# Minibinder edits at the strand edge and helical surface of a MOSC domain

The site posed two chemical problems at once. An exposed strand edge offered backbone hydrogen bonds, which require close alignment, while the neighboring surface mixed nonpolar side chains with charged ones. The target was a MOSC domain-containing protein from Wenzhouxiangella sp.

Target sequence: MLKYVSLLETRAGGGSRQTGARLKDDGTILIEGHDLGPGVDVFLGAGMTEYEWALSIKPPGVRALKMALACDDDVLAALGQRFSGDASADLQPFLDSNDVPYEFWSRLGE

Starting binder, 66 residues: NILRRRYIKIKAKEIREFVKKAKKKTGKSSIVLKAKSSDPSMAKLINRFFNKFSVDYEEILEIEKD

Here is the predicted structure of the unmutated complex.
Amino acid sequence: MLKYVSLLETRAGGGSRQTGARLKDDGTILIEGHDLGPGVDVFLGAGMTEYEWALSIKPPGVRALKMALACDDDVLAALGQRFSGDASADLQPFLDSNDVPYEFWSRLGE
Amino acid sequence: NILRRRYIKIKAKEIREFVKKAKKKTGKSSIVLKAKSSDPSMAKLINRFFNKFSVDYEEILEIEKD
């Protein structure tokens, strides 16, 4: 059973983007991303060149996620198969449309 | 697609205005946002749009010229 899966990893001249999912010891899935560079400022404005974020899905939410994925075992492998690359942008909408509970945190930084 | 571009332009402006106001109000170099899955929020909107469109910032720049 996977404990980590990379969903997106890109590097271009002045910036980088990374998204991944990890399975914590308490059964929580943490989906997290970290973006750096001038592209962040183009999008957010106000001199913000760093964006990091996390979705935290506790065990009851993980059970809901598995049902939505039709997955009975390796949830991180299922996420990697379905939500990698450009498809990684569909993960949050998928959670919302299937009423999968999560907590969200982000930091916008100069 | 004209409708997609118009939607992106509107949301990009909303996000930038929010960030500008939040930075001015706090006076800090960073902003922390939190939300629950059940809540409509700017935090979730920013993340949804950022993940959808951030790697194509040339598209964002072109929308701003319009």

All structures and binding outcomes here were computed, and none rests on a measurement. Each mutant was compared with the working design, the best obtained up to that point. Binder residues are identified by position, so a letter joined to a number, such as F43, always denotes a target residue.

## The second helix and its surroundings

The first mutant changed K to F at position 44, I to M at 46, F to W at 49 and K to M at 52. The original residues bonded to Q92 and D96, packed against Y51, touched F43 and grazed A89, respectively. Predicted affinity was much lower. The new phenylalanine lay against D96 without balancing its charge, methionine 46 shifted to L44 and L108, and the tryptophan found no stable partner. Any of these may have contributed.

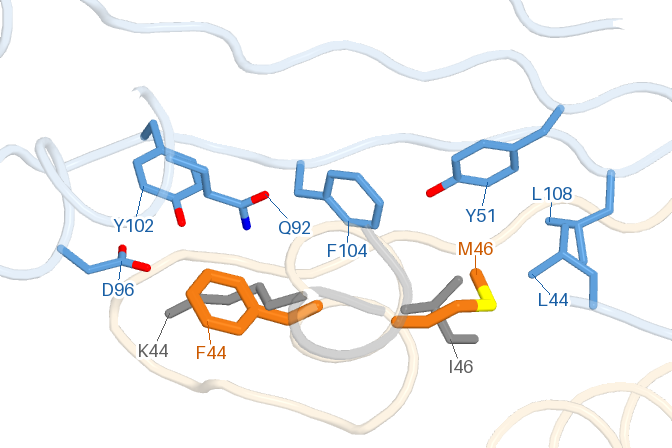
K to F at position 44 and I to M at 46 near Y51, Q92 and D96, with old side chains gray, new ones orange and target residues blue. Throughout, dashed lines are the polar contacts of just the one model drawn; the description keeps to bonds found in a majority of the models.

Next came V to L at position 19, A to L at 35, K to E at 44 and F to M at 49. These sites had contacted M48 and L108, the F104 backbone, Q92 and D96, and F43. The calculation strongly disfavored the mutant and gave no reliable binding arrangement. Repulsion between the glutamate and D96 was one possible cause.

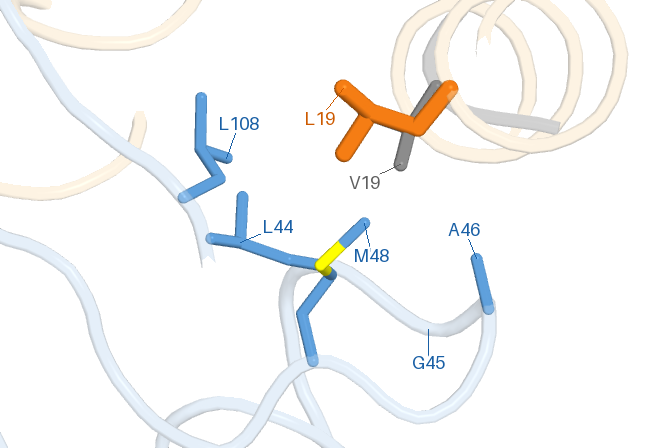
V to L at position 19 near L44, M48 and L108.

At the start of the third helix and in the loop before it, the edits were S to A at position 54, V to G at 55 and Y to P at 57. The serine had hydrogen-bonded to R17, the valine had grazed it, and the tyrosine had covered G39 and V42. Predicted binding improved, and all three edits entered the working design. Alanine packed against F43, proline kept the tyrosine's partners, and arginine 48 gained a salt bridge to D96. A flexible glycine and a helix-starting proline may have suited this turn.

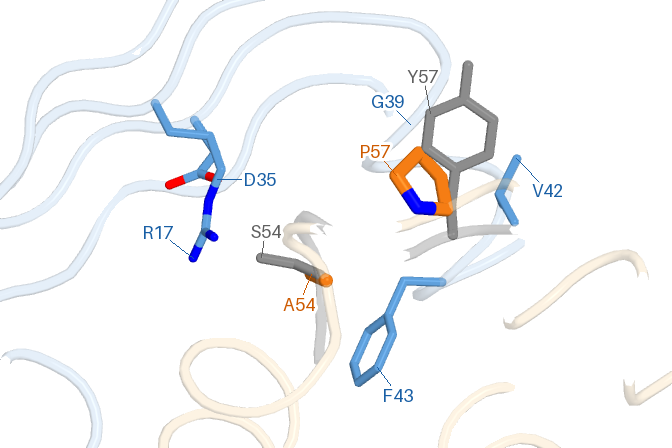
Y to P at position 57 and S to A at 54 near R17, G39, V42 and F43.

Another mutant combined A to L at position 35, S to F at 37, N to M at 47 and N to W at 51. The first two sites paired with F104 and Y102. Both asparagines touched W53, and the one at 47 hydrogen-bonded to Y51 and Q92. Predicted affinity fell sharply, and no dependable complex emerged. Four larger side chains may have crowded the site.

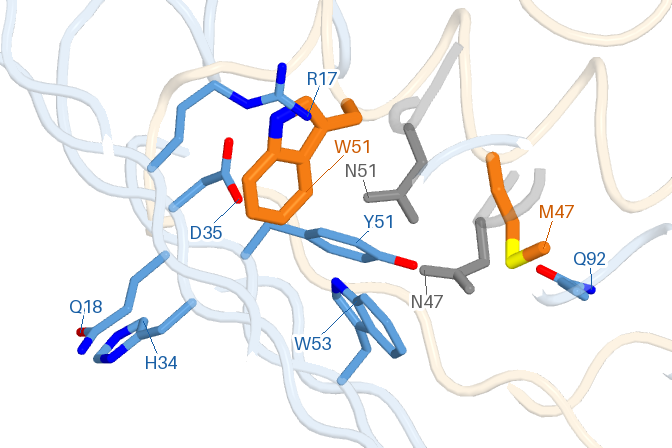
N to M at position 47 and N to W at 51, overlaid on the earlier pose, near Y51, W53 and Q92.

## The first helix and the strand's flanks

V to Y at position 19 was joined by S to F at 37, F to M at 49 and G to E at 55. The old residues met M48 and L108, P101 and Y102, F43, and, faintly, R17. The calculation disfavored this set. Tyrosine exchanged M48 for L44, phenylalanine lost the serine's extra hydrogen bond to Y102, and glutamate approached the like-charged D86, all plausible costs.

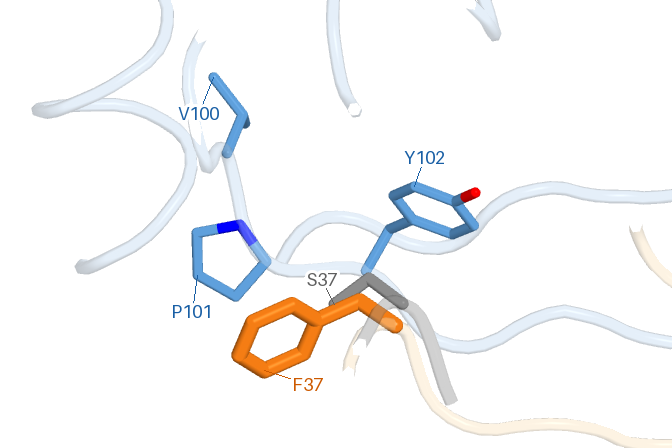
S to F at position 37 near V100, P101 and Y102.

The next edits were V to L at position 19, K to M at 23, S to G at 29 and K to N at 44. Valine had touched M48 and L108, serine had paired with E110, and the lysines had formed salt bridges to E110 and D96. Predicted binding was reduced. Both bridges disappeared, as did the bond from position 23 to the A46 backbone, suggesting that methionine replaced only the lysine's packing role.

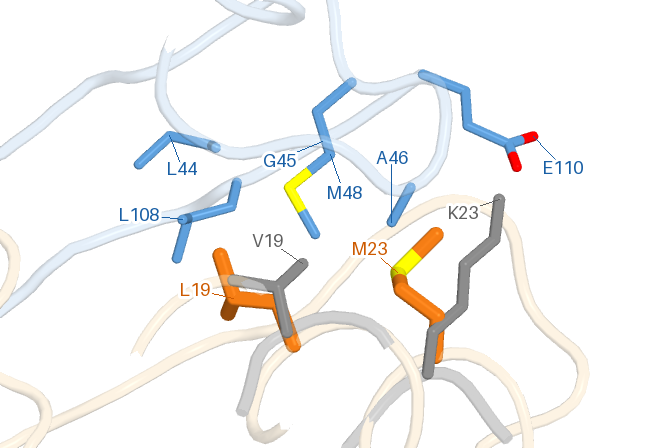
V to L at position 19 and K to M at 23 near A46, M48, L108 and E110.

V to I at position 19, S to V at 37 and K to Q at 44 altered residues that contacted M48 and L108, P101 and Y102, and Q92 and D96. Predicted affinity was far lower. Isoleucine added contact with L44, but valine 37 lost the hydrogen bonds to Y102 and glutamine lost the salt bridge. Loosening the strand's end may have outweighed the added packing.

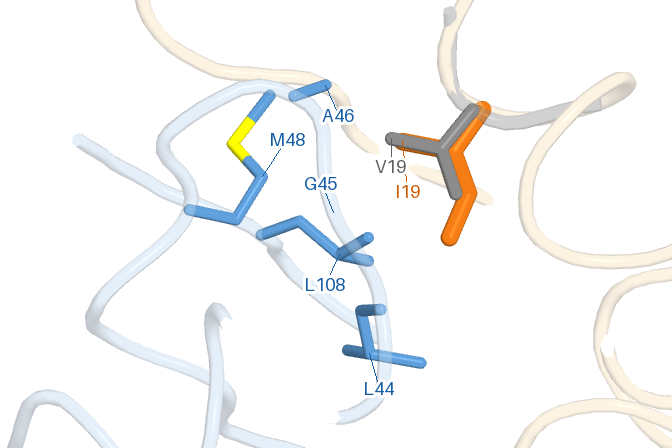
V to I at position 19 near L44, M48 and L108.

A further mutant carried K to G at position 36, F to Y at 49 and F to A at 50. The lysine had bridged to E103, both rings had touched F43, and ring 50 had also reached D35, V40 and Y51. Predicted affinity was lower. Tyrosine kept its contact, but the bridge vanished and alanine no longer reached D35 or V40, probably leaving that surface underfilled.

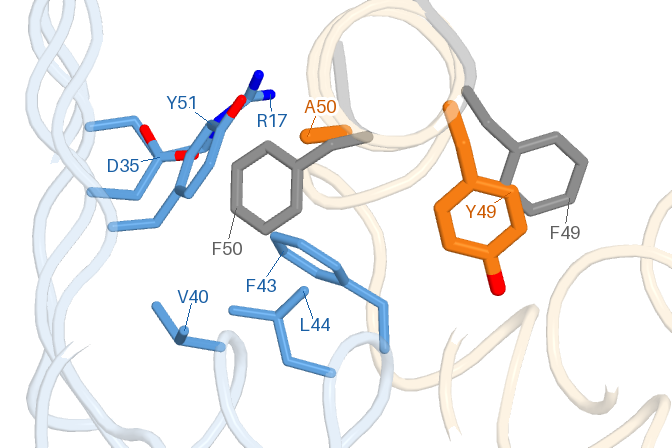
F to A at position 50 and F to Y at 49 near D35, V40, F43 and Y51.

K to Y at position 23, S to Y at 30 and A to K at 35 followed. Lysine had engaged A46, M48 and E110, serine had brushed R107, and alanine had paired with F104. Predicted binding was greatly reduced. Tyrosine 23 made no lasting contact and position 29 separated from E110, suggesting that this end of the interface had opened.

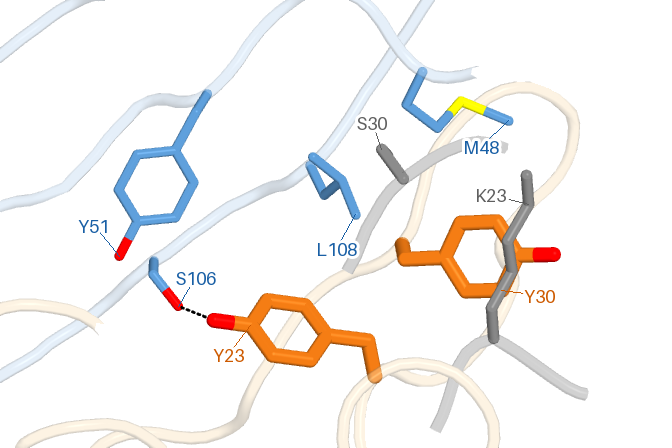
K to Y at position 23 and S to Y at 30, with the old binder overlaid on the new pose, near M48, S106 and L108.

The outer helices received L to A at position 3, A to V at 12, R to H at 16 and E to L at 64. Only the arginine had a steady contact, a hydrogen bond to the V42 backbone. The calculation favored this mutant, which became the working design. Histidine kept that bond and packed against L44 and G45, valine and leucine grazed V42, and isoleucine 15 reached L44. Better coverage of this nonpolar patch was a likely reason, though no edit was isolated.

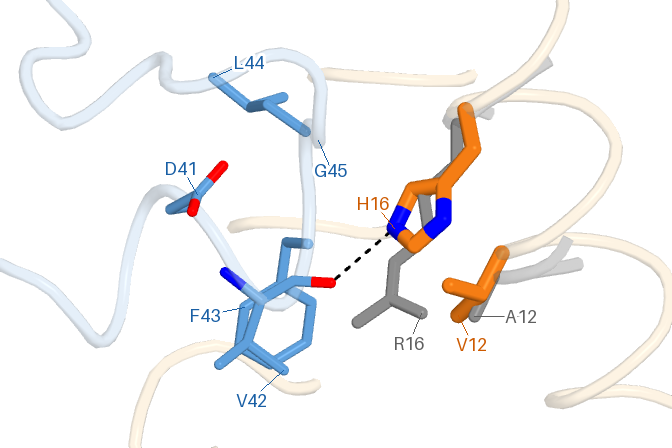
R to H at position 16 and A to V at 12 near V42, F43, L44 and G45.

## Along the paired strand

K to Q at position 34, A to L at 35 and S to R at 37 changed residues lying against W105, F104, and P101 and Y102. Predicted affinity declined. Glutamine retained W105, but the other two sites lost steady contact, as though larger side chains had lifted the strand away.

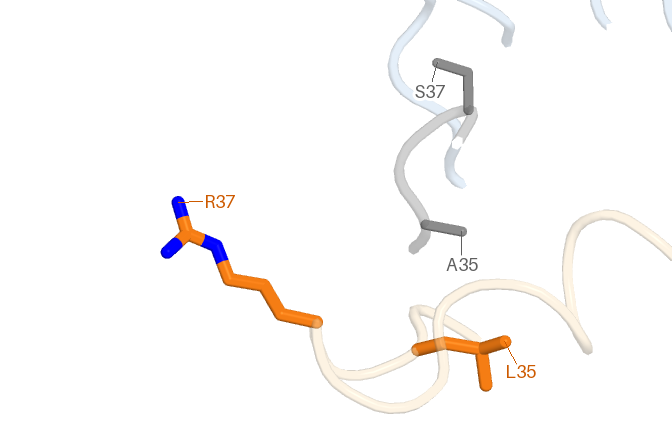
S to R at position 37 and A to L at 35, with the old binder overlaid on the new pose and no target residue close enough to draw.

The next mutant had K to V at position 20, K to R at 23, S to T at 29 and L to F at 33. Position 20 had grazed A46, 23 and 29 had held E110, and 33 had met S106 and L108. Predicted binding was essentially unchanged, and the working design stayed. All four kept their contacts, so arginine apparently supplied the same reach and charge as lysine.

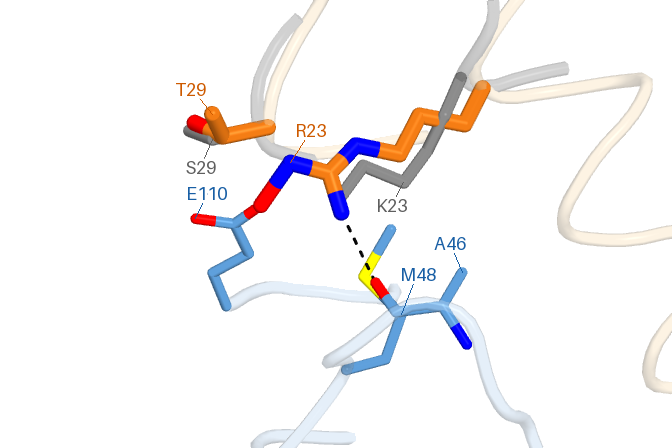
K to R at position 23 and S to T at 29 near A46, M48 and E110.

I to T at position 31, K to H at 36 and R to L at 48 replaced residues that met M48 and L108, grazed Y102, and packed against Q92 and P93. This combination was disfavored by the calculation. Backbone pairing moved from L108 to E110 at position 31, and position 33 took up L108. The strand appeared to have slipped, perhaps because threonine anchored it less well.

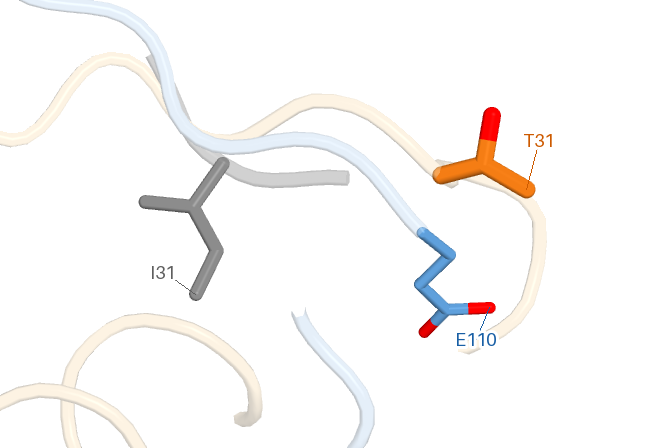
I to T at position 31 near E110, with the old binder overlaid on the new pose.

Then came S to Y at position 29, L to N at 33, K to Y at 36 and A to Y at 54. The first two had paired with E110 and S106, while the others had grazed Y102 and R17. Predicted affinity dropped steeply. Tyrosine 54 gained packing on R17, G39, V40 and F43, but position 29 lost its backbone bond and 33 its packing on L108. Those strand losses may have dominated.

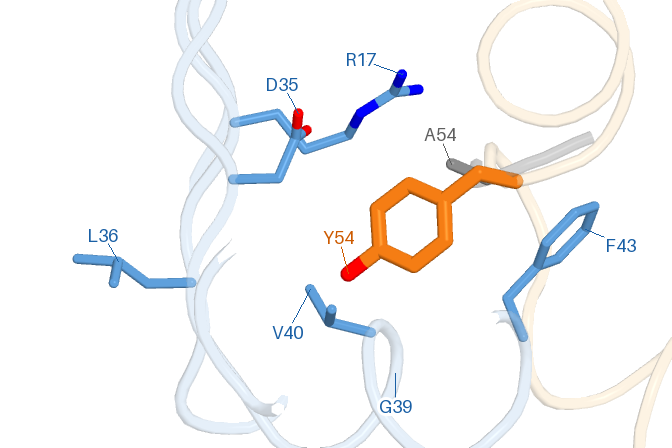
A to Y at position 54 near R17, G39, V40 and F43.

## Helix faces and interface margins

K to H at position 23, F to K at 50 and A to D at 54 altered a salt bridge to E110, the ring against V40, F43 and Y51, and a light contact with R17. Predicted binding was far weaker, with no trustworthy placement of the binder. Burying a charge at position 50 would probably have been costly.

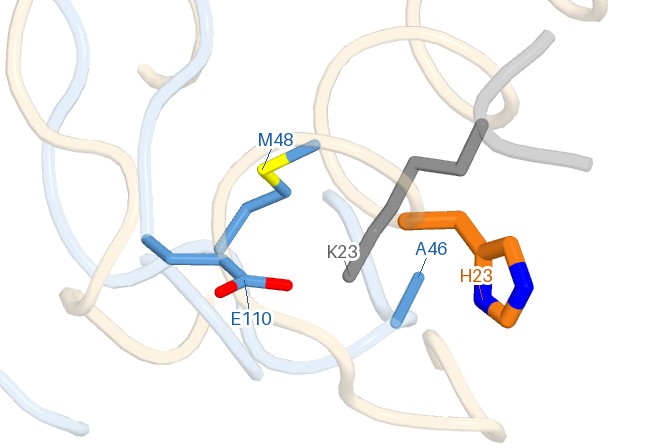
K to H at position 23, overlaid on the earlier pose, near A46, M48 and E110.

Another set comprised K to E at position 20, R to M at 48, N to L at 51 and I to L at 60. These had grazed A46 and packed against Q92 and P93, W53 and A89, and V42, respectively. Predicted affinity hardly moved, and the edits were not kept. Leucine 51 preserved the asparagine's contacts, suggesting that a polar group was unnecessary there.

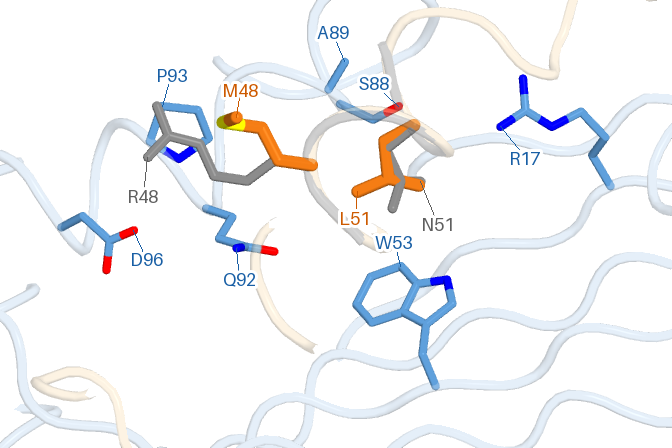
N to L at position 51 and R to M at 48 near W53, A89, Q92 and P93.

S to R at position 29, I to M at 31 and K to I at 44 affected contacts with E110, M48 and L108, and Q92 and D96. They came with D to F at 56, which had no steady partner. The calculation showed no clear preference, so the working design stood. Arginine gained a salt bridge to E110, while isoleucine gave up D96 and packed against Y102 and F104. The bridge to D96 therefore seemed replaceable in this setting.

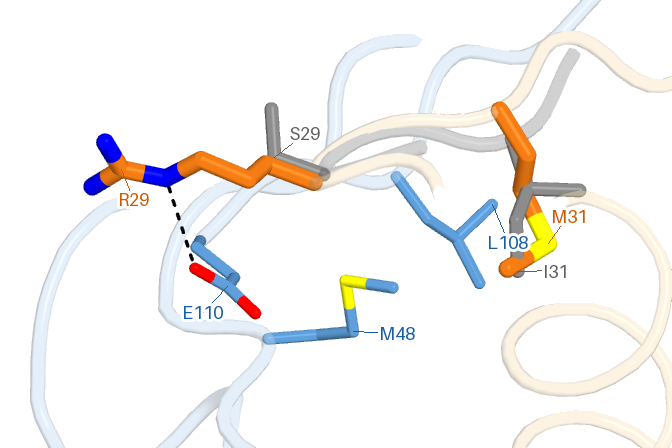
S to R at position 29 and I to M at 31 near M48, L108 and E110.

G to P at position 55, P to E at 57 and I to V at 60 changed residues that grazed R17, covered G39 and V42, and touched V42. Predicted binding was about the same, and nothing was carried forward. Positions 57 and 60 both packed against V42 and F43, suggesting that neither glycine nor proline was essential to the turn.

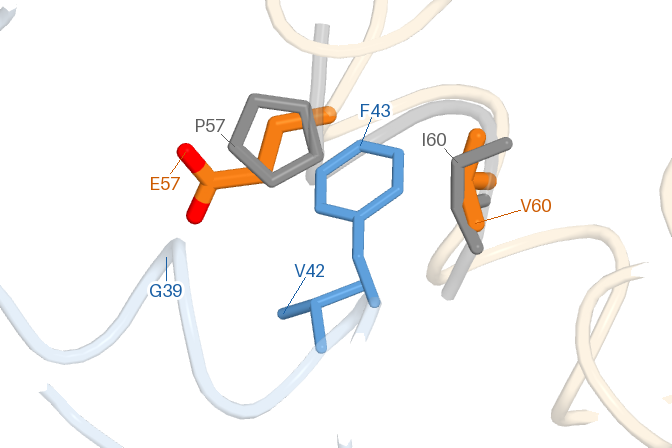
P to E at position 57 and I to V at 60 near G39, V42 and F43.

V to K at position 19, S to I at 30, A to W at 43 and I to F at 60 replaced residues beside M48 and L108, R107, F104, and V42. Predicted affinity was much lower, and the binder had no well-defined placement. A charge among nonpolar residues, or tryptophan in an alanine's space, could have been responsible.

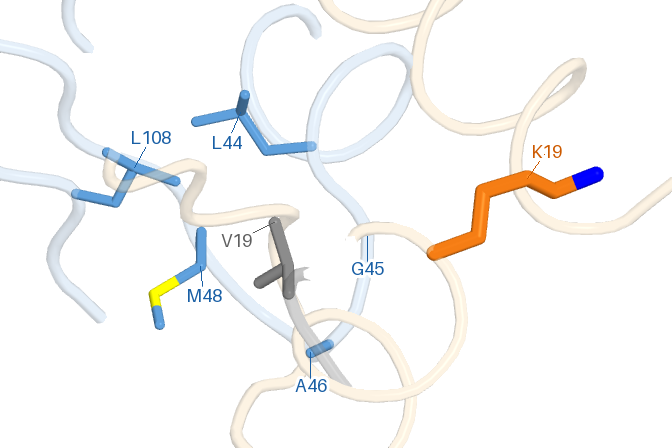
V to K at position 19, overlaid on the earlier pose, near L44, M48 and L108.

## What the predictions favored at this site

The best design combined the two retained sets, with A at positions 3 and 54, V at 12, H at 16, G at 55, P at 57 and L at 64. Its predicted binding was greatly improved over the start, and its interface was modelled with confidence.

Final binder: NIARRRYIKIKVKEIHEFVKKAKKKTGKSSIVLKAKSSDPSMAKLINRFFNKFAGDPEEILEILKD

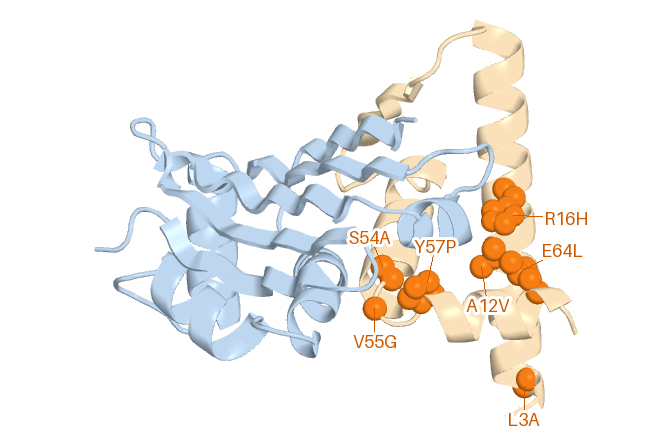
The final complex, with the target pale blue, the binder pale orange and side chains that differ from the start as orange spheres.

Because edits came in groups, preferences at single positions remained inferences. The predictions favored a strand paired along Y102 to E110, with small residues at positions 35 and 37 and substantial nonpolar ones at 31 and 33. They favored compact valine at 19 against M48 and L108, and lysine or arginine at 23 to reach A46 and E110.

On the second helix, the favored pattern was phenylalanine at 49 and 50 against F43, alanine at 43 against F104, and asparagine at 47 bonded to Y51 and Q92. Position 44 accepted lysine or, in one combination, isoleucine. Histidine at 16, alanine at 54 and modest nonpolar groups near V42 accompanied the predicted gains, while positions 20, 55 and 57 tolerated variety. The predictions argued against bulk at 19, 35 and 37, charge in nonpolar contacts, and extra packing gained at the expense of strand pairing.